# Designing a minibinder against Alicyclobacillus thioredoxin

The site on this thioredoxin from Alicyclobacillus posed a mixed chemical problem. Exposed loop backbone offered hydrogen bonds, while the neighbouring helices and loops interspersed nonpolar side chains with polar ones. A binder had to cover the greasy surface without leaving buried polar groups unpaired.

Target sequence: MFTQLISLDDAQLSLLPPQSLLFLHTPLCGTCQVARRMLEVIVAMRSDIPLFEADANFVPATLHAWQIASVPALVYLVHGQVEAVQYAFSGVAELADRIARFLDGHADI

Starting design, a 71-residue minibinder: NIKKSNEELLEIAKKEYPEYKDAELVDAEDATGYGWPYSRALLLKLKNGDYVKVYYDKDGKIKMALEIKNQ

This is the structural model for those sequences.
Amino acid sequence: MFTQLISLDDAQLSLLPPQSLLFLHTPLCGTCQVARRMLEVIVAMRSDIPLFEADANFVPATLHAWQIASVPALVYLVHGQVEAVQYAFSGVAELADRIARFLDGHADI
Amino acid sequence: NIKKSNEELLEIAKKEYPEYKDAELVDAEDATGYGWPYSRALLLKLKNGDYVKVYYDKDGKIKMALEIKNQ
């Protein structure tokens, strides 16, 4: 469902849509599956969400530069720059509202 | 490349992050493939069941720690 990124260097980031969401996860992350299921529901409800994913094991330098503390994490990107990082996946409705506010607030970028 | 043992690196992590004082070493891997400055990574299991992956440079200095939520 989500487009997988295997690198997060400047070249890759420059190719992303102006507003992008990046889901960070690892195989050992038990709570990442719950977070993924919530995101899958949201993307099914609104198919134009530019959602990407990456395995954190492969991108430690980028995660260090972005000061990512844990997985699961949802990174909000504007023109390849981190605007916000969300570690709380408390419910589908709350998550969908946050994502919608992000996309609608930057619609003319 | 790194001269310190996994046990020495574990103790460095416990000193720098007191919250890891009860962590158990689960695995270690060569991290040079992730690029400079990384030399080794330790996977630690925390008391609460989460993991942390700690990345070190060749001198044993911690360059990154990533918590992996498992609860």

Every structure and outcome here was computed rather than measured, with effects on binding inferred from how well each modelled complex scored.

## 1. p.Glu67Phe

Binder Glu67, on the fourth strand, made backbone-to-backbone hydrogen bonds with target Ala69 and Val71 and rested against Ser70. With phenylalanine there, predicted binding was essentially unchanged, and the edit was dropped. All those contacts persisted, suggesting that the backbone did the work. Elsewhere, binder Tyr38 gained a hydrogen bond to the backbone of target Pro60, and binder Lys69 left target Pro72.

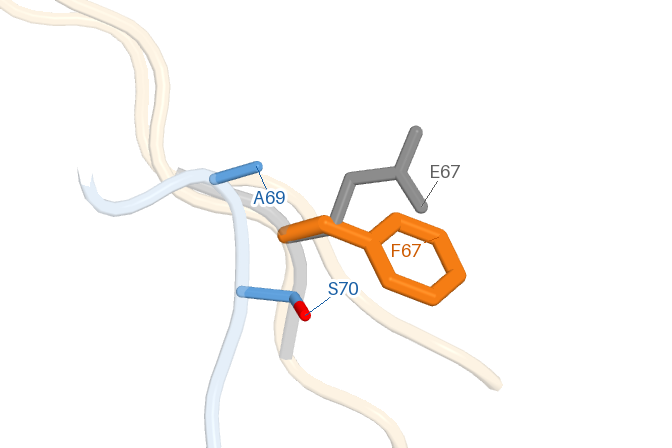
The p.Glu67Phe edit beside target Ala69 and Ser70, with the old side chain gray, the new one orange and target residues blue. In every panel, a dashed line is a polar contact in that particular model; the discussion ignores those that don't recur across predictions.

## 2. p.Lys69Ala

Binder Lys69, in the terminal loop, hydrogen-bonded through its backbone to target Gly30, Thr31 and Val71 and lay against Thr31, Ser70, Val71 and Pro72. Shortening it was predicted to destabilize the complex. Alanine kept the Gly30 and Val71 bonds but lost the Thr31 bond and leaned only on Thr31. Lysine's long aliphatic stem probably supplied coverage that a methyl group could not.

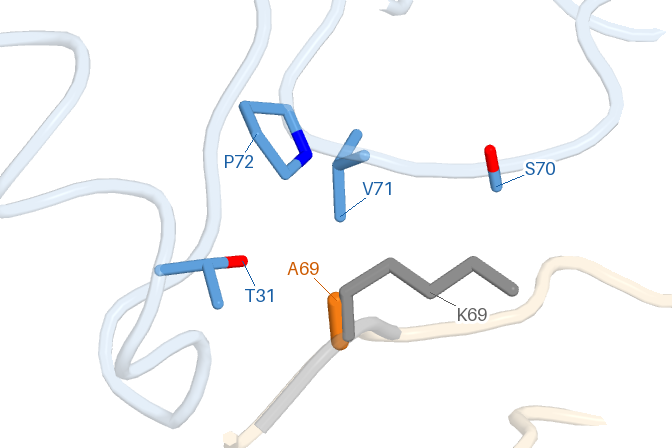
The p.Lys69Ala edit with target Thr31, Ser70, Val71 and Pro72.

## 3. p.Lys63Val and p.Leu66Lys

On the binder's fourth strand, Lys63 made a backbone hydrogen bond to target His64, and Leu66 nestled against target Leu63, Ser70 and Val71. Replacing both brought a large predicted loss. The binder could not be placed reliably, so its new contacts were unknown. A charge on that largely nonpolar patch was a plausible cause, though the edits were not separated.

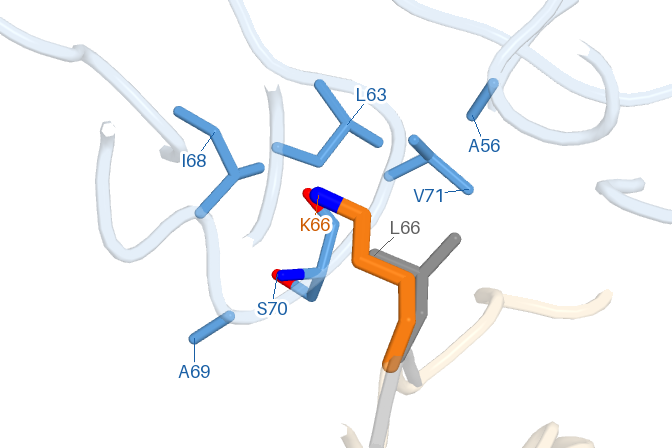
The p.Leu66Lys edit, laid onto the earlier design's pose, near target Leu63, Ser70 and Val71.

## 4. p.Lys63Asn and p.Leu66His

The same binder positions, facing target His64 and the Leu63–Val71 patch, received asparagine and histidine. The calculation disfavored this pair, and the binding geometry was again uncertain. Polar histidine may have suited the patch less than leucine, but a contribution from position 63 could not be excluded.

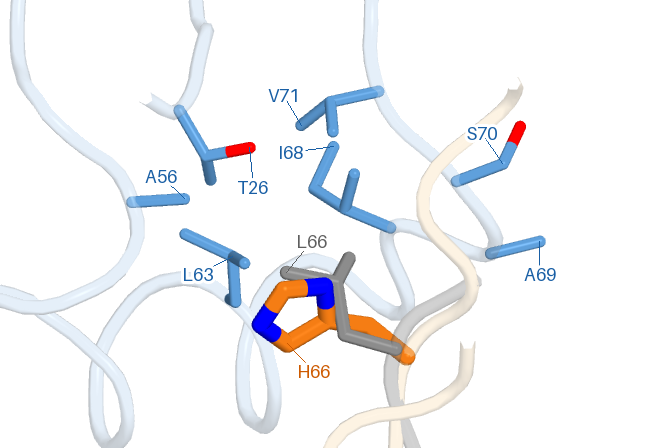
The p.Leu66His edit among target residues including Leu63, Ile68, Ser70 and Val71.

## 5. p.Gln71His

The binder's last residue, Gln71, only grazed target Thr31. Histidine left predicted binding about where it was and was not retained. It brushed Thr31 just as lightly, so this position seemed too peripheral to matter much.

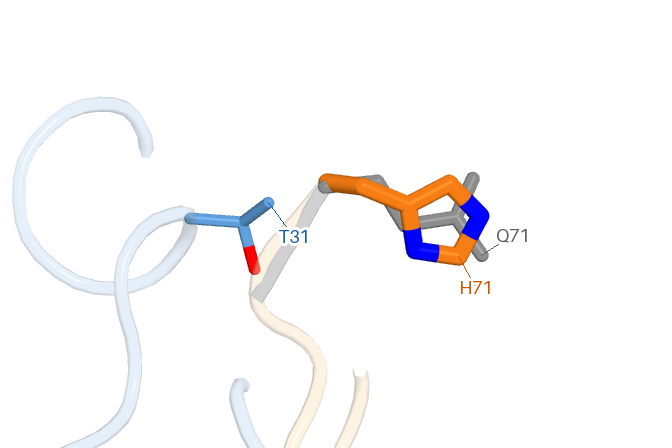
The p.Gln71His edit next to target Thr31.

## 6. p.Tyr51Lys

Binder Tyr51, on the third strand, made only glancing contact with target Leu28. With lysine in its place, the modelled interface deteriorated sharply, and no dependable arrangement emerged. So slight a contact did not explain the loss; the ring may have supported the binder's own structure or sheltered Leu28.

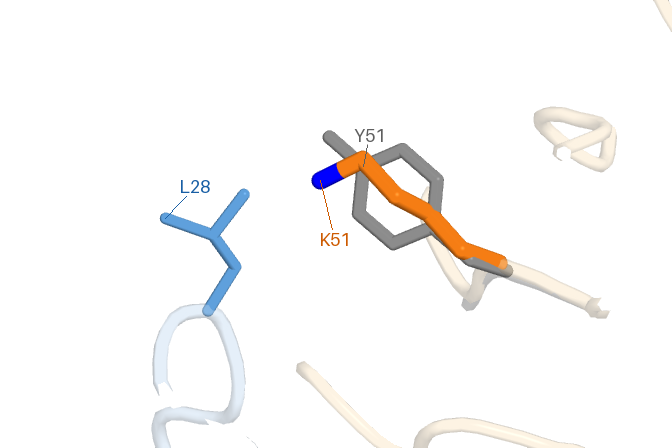
The p.Tyr51Lys edit near target Leu28.

## 7. p.Pro37Gly and p.Tyr51Lys

Binder Pro37 sat in a loop without lasting target contact, while Tyr51 bordered target Leu28. Changing both was strongly disfavored by the calculation, which left the binder's placement unresolved. The lysine had already done comparable damage alone, so little could be learned about glycine beyond its failure to compensate.

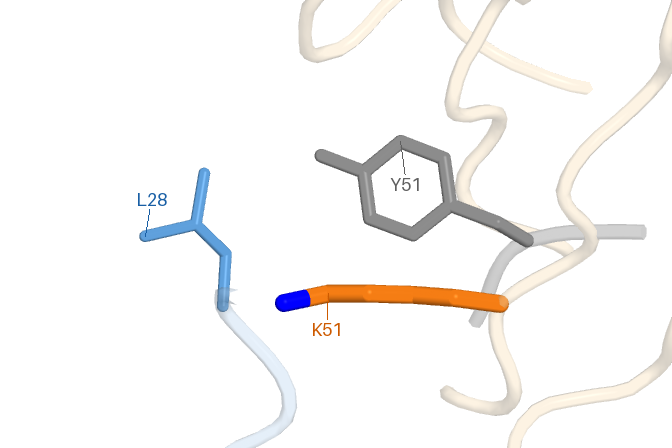
The p.Tyr51Lys edit of this paired design, with target Leu28.

## 8. p.Glu67Gln

Binder Glu67, paired with the backbone of target Ala69 and Val71 and touching Ser70, was exchanged for its neutral amide. The calculation registered neither a real gain nor a loss, and the starting sequence remained the best design so far. Glutamine reproduced every contact. As with phenylalanine, the negative charge appeared dispensable.

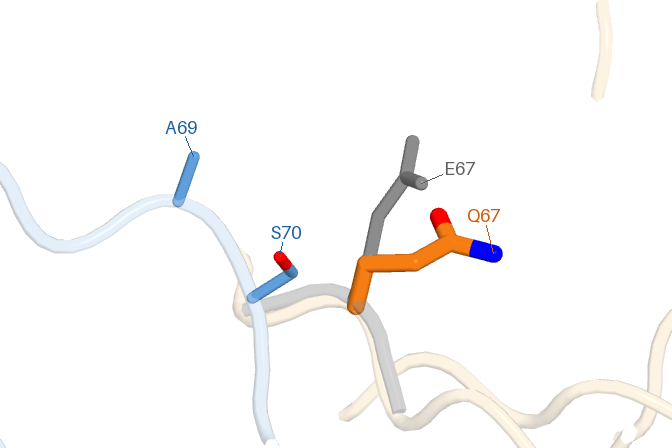
The p.Glu67Gln edit alongside target Ala69 and Ser70.

## 9. p.Lys53Leu

Binder Lys53, on the third strand, hydrogen-bonded to target Asn57. Predicted binding was reduced by the change to leucine. The new side chain still touched Asn57 but could not donate a hydrogen bond, which probably left the target's amide less well satisfied.

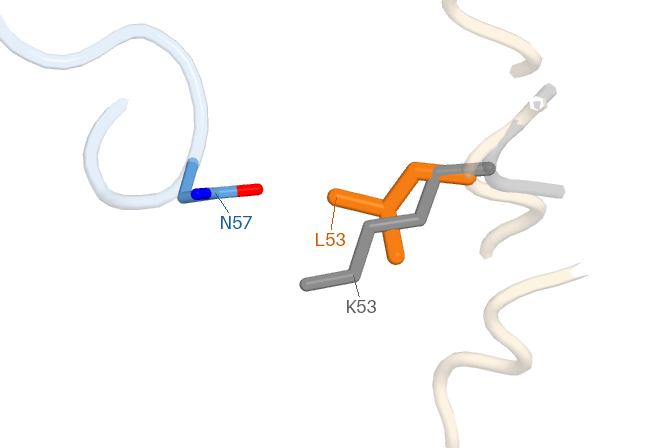
The p.Lys53Leu edit facing target Asn57.

## 10. p.Thr32Ser and p.Lys63Ala

Binder Thr32 lay in a loop with no persistent target contact, and Lys63 bonded to target His64 through its backbone. Together, the edits were predicted to stabilize the complex, and this became the best design so far, with both carried forward. Ser32 stayed clear of the target and Ala63 only skimmed His64, so the contacts did not explain the gain, and neither edit could claim it alone. The tolerance of alanine did cast more suspicion on position 66 in designs 3 and 4.

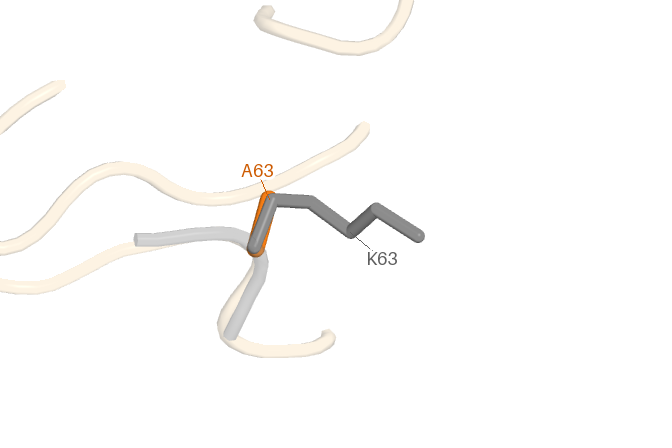
The p.Lys63Ala edit, with no target residue close enough to be drawn.

## 11. p.Lys53Phe

In the best design so far, binder Lys53 still donated its hydrogen bond to target Asn57. Phenylalanine produced a large predicted loss, with no trustworthy model of the complex. Like leucine, it lacked a side-chain donor, and its rigid bulk may also have crowded the site.

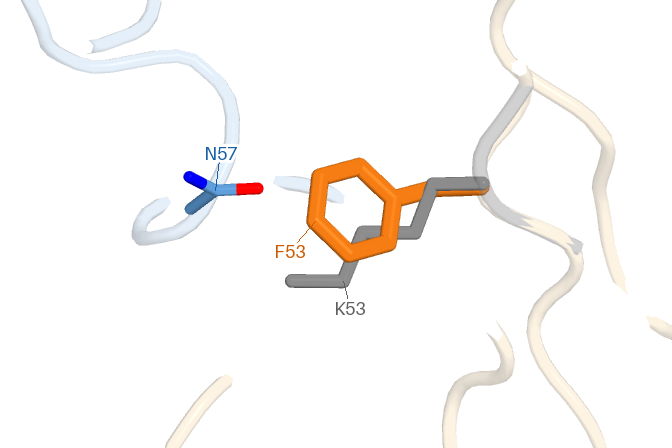
The p.Lys53Phe edit opposite target Asn57.

## 12. p.Lys53Tyr and p.Asn70Ser

This design altered binder Lys53, the partner of target Asn57, and binder Asn70, a loop residue hydrogen-bonded to the backbone of target Gly30. Predicted binding was greatly reduced, and the docking became uncertain. Tyrosine's hydroxyl may have been poorly placed to replace the flexible amine, and serine may have fallen short of Gly30. Either or both could have been responsible.

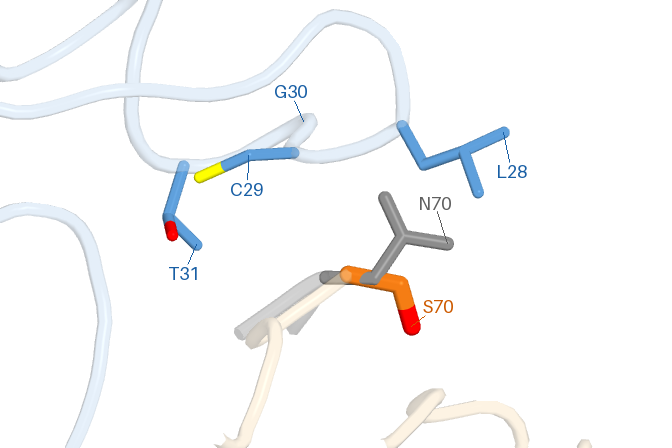
The p.Asn70Ser edit by target Leu28, Cys29, Gly30 and Thr31.

## 13. p.Ile68Leu and p.Asn70Val

Binder Ile68, on the fourth strand, fitted against target Thr26, Leu28, Cys29 and Val71, while binder Asn70 bonded to target Gly30. The modelled interface deteriorated markedly with the pair. Leu68 retained only Val71, and Val70 lost the hydrogen bond, merely brushing target Leu28, Gly30 and Thr31. Binder Tyr51 also left Leu28, although binder Tyr34 gained contact with target Asn57. Altered branching and the missing amide probably loosened the hold on this loop, in unknown proportions.

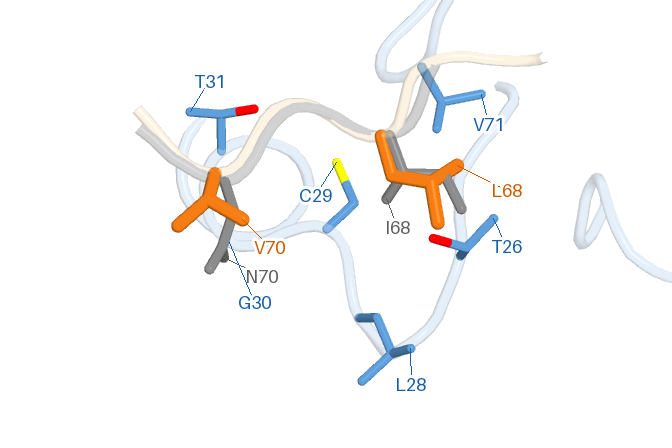
The p.Ile68Leu and p.Asn70Val edits with target Thr26, Leu28, Cys29, Gly30, Thr31 and Val71.

## 14. p.Tyr51Phe

Binder Tyr51 rested on target Leu28 in the best design so far. Removing its hydroxyl made no appreciable difference to predicted binding, and tyrosine stayed. Phenylalanine touched Leu28 more lightly. Set against the lysine result, this suggested that the ring mattered more than the hydroxyl.

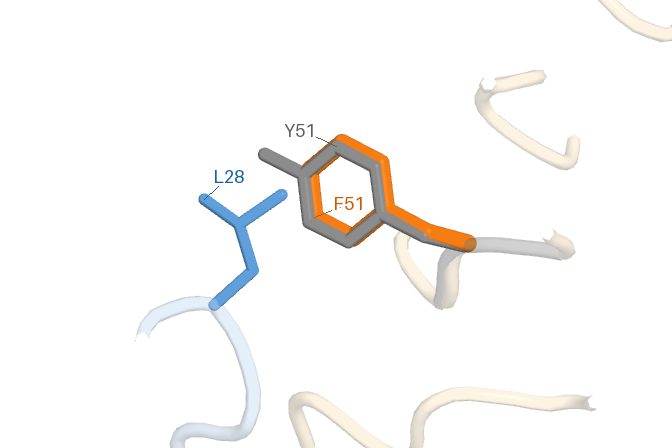
The p.Tyr51Phe edit adjoining target Leu28.

## 15. p.Lys69Val

Binder Lys69 made its backbone hydrogen bonds to target Gly30, Thr31 and Val71 and lay along Val71 and Pro72. Valine was disfavored by the calculation. It bonded to and touched Thr31 and Val71 but lost Gly30 and Pro72, while binder Leu66 slipped off target Val71. Both alanine and valine missed Pro72, implying that reach counted for more than hydrophobicity alone.

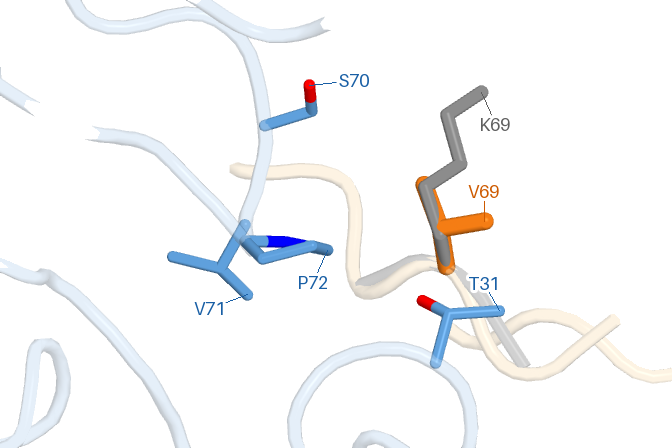
The p.Lys69Val edit amid target Thr31, Ser70, Val71 and Pro72.

## 16. p.Met64Tyr

Binder Met64, on the fourth strand, lay against target Pro60, Leu63 and His64. Tyrosine gave a large predicted gain and joined Ser32 and Ala63 in the best design so far. It gave up Pro60, kept Leu63 and His64, and added a hydrogen bond to the backbone of target Ile68. Binder Tyr38 exchanged its Pro60 contact for packing and a hydrogen bond with target His64, while binder Tyr34 left target Phe58. The ring probably preserved nonpolar coverage while positioning a hydroxyl to make a bond that methionine had not.

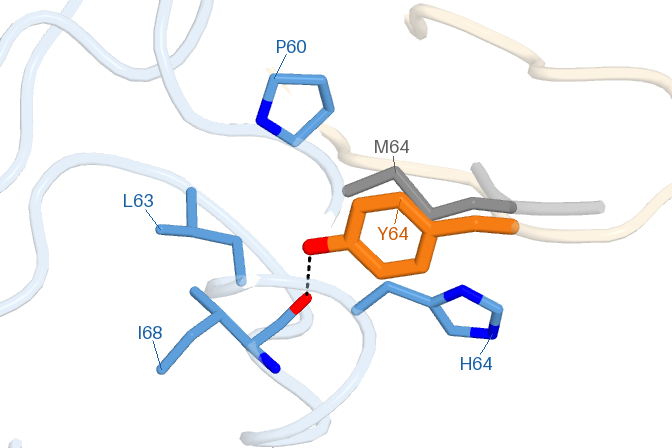
The p.Met64Tyr edit with target Pro60, Leu63, His64 and Ile68.

## 17. p.Tyr51Val and p.Asn70Arg

Binder Tyr51 covered target Leu28, and binder Asn70 bonded to the backbone of target Gly30. The two edits were predicted to destabilize the complex severely and were discarded. Val51 had no sustained target contact, and Arg70 only grazed target Leu28, Gly30 and Thr31. Binder Lys69 also lost its Gly30 bond, though binder Tyr34 regained target Phe58. Losing the ring and the bonds to Gly30 probably weakened the same loop contact, but the effects were not isolated.

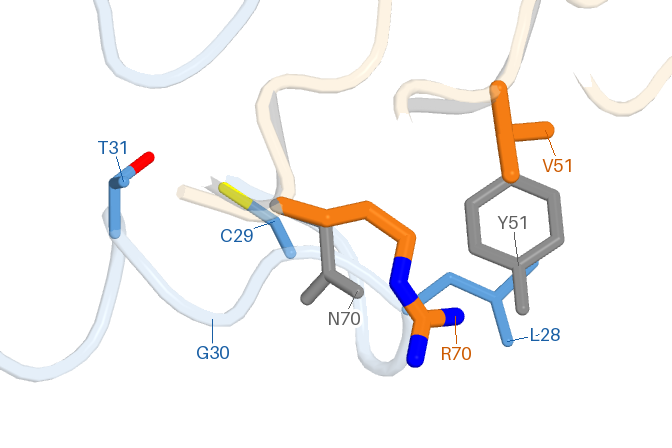
The p.Asn70Arg and p.Tyr51Val edits near target Leu28, Cys29, Gly30 and Thr31.

## What the target wants from a binder

Design 16 was the best overall, carrying p.Thr32Ser, p.Lys63Ala and p.Met64Tyr. Its interface was modelled with confidence, and its predicted binding far exceeded that of the starting design.

Final sequence: NIKKSNEELLEIAKKEYPEYKDAELVDAEDASGYGWPYSRALLLKLKNGDYVKVYYDKDGKIAYALEIKNQ

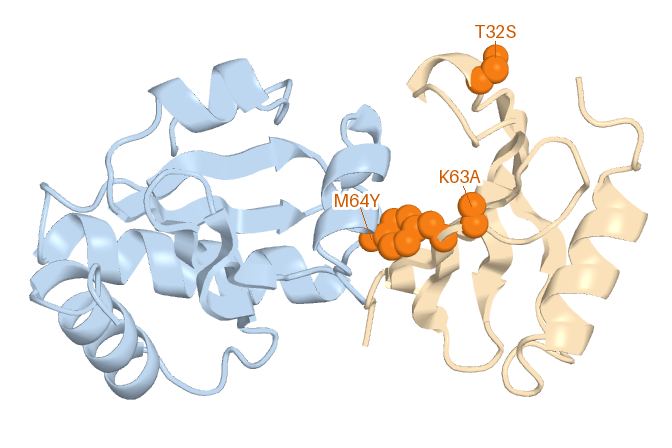
The whole final complex, with the target pale blue, the binder pale orange and side chains that differ from the start as orange spheres.

The predictions favored a binder whose backbone at positions 67 and 69 paired with target Ala69, Val71 and Gly30, flanked by well-fitted side chains. They favored tyrosine at binder position 64, covering target Leu63 and His64 while bonding to the Ile68 backbone. They also preferred a long side chain at 69 reaching target Pro72, lysine at 53 for target Asn57, and an aromatic ring at 51 beside target Leu28. Binder Leu66, Ile68 and Asn70 seemed worth keeping, although they were changed only in pairs. Binder Tyr34, Tyr38, Leu43 and Tyr55 also lined the interface but went untested, while positions 67 and 71 tolerated the replacements tried.

The calculations argued against short side chains at binder position 69, nonpolar or aromatic ones at 53, and lysine at 51. More tentatively, they discouraged polar or charged groups at 66, rebranching at 68, and giving up the hydrogen bond from position 70 to target Gly30.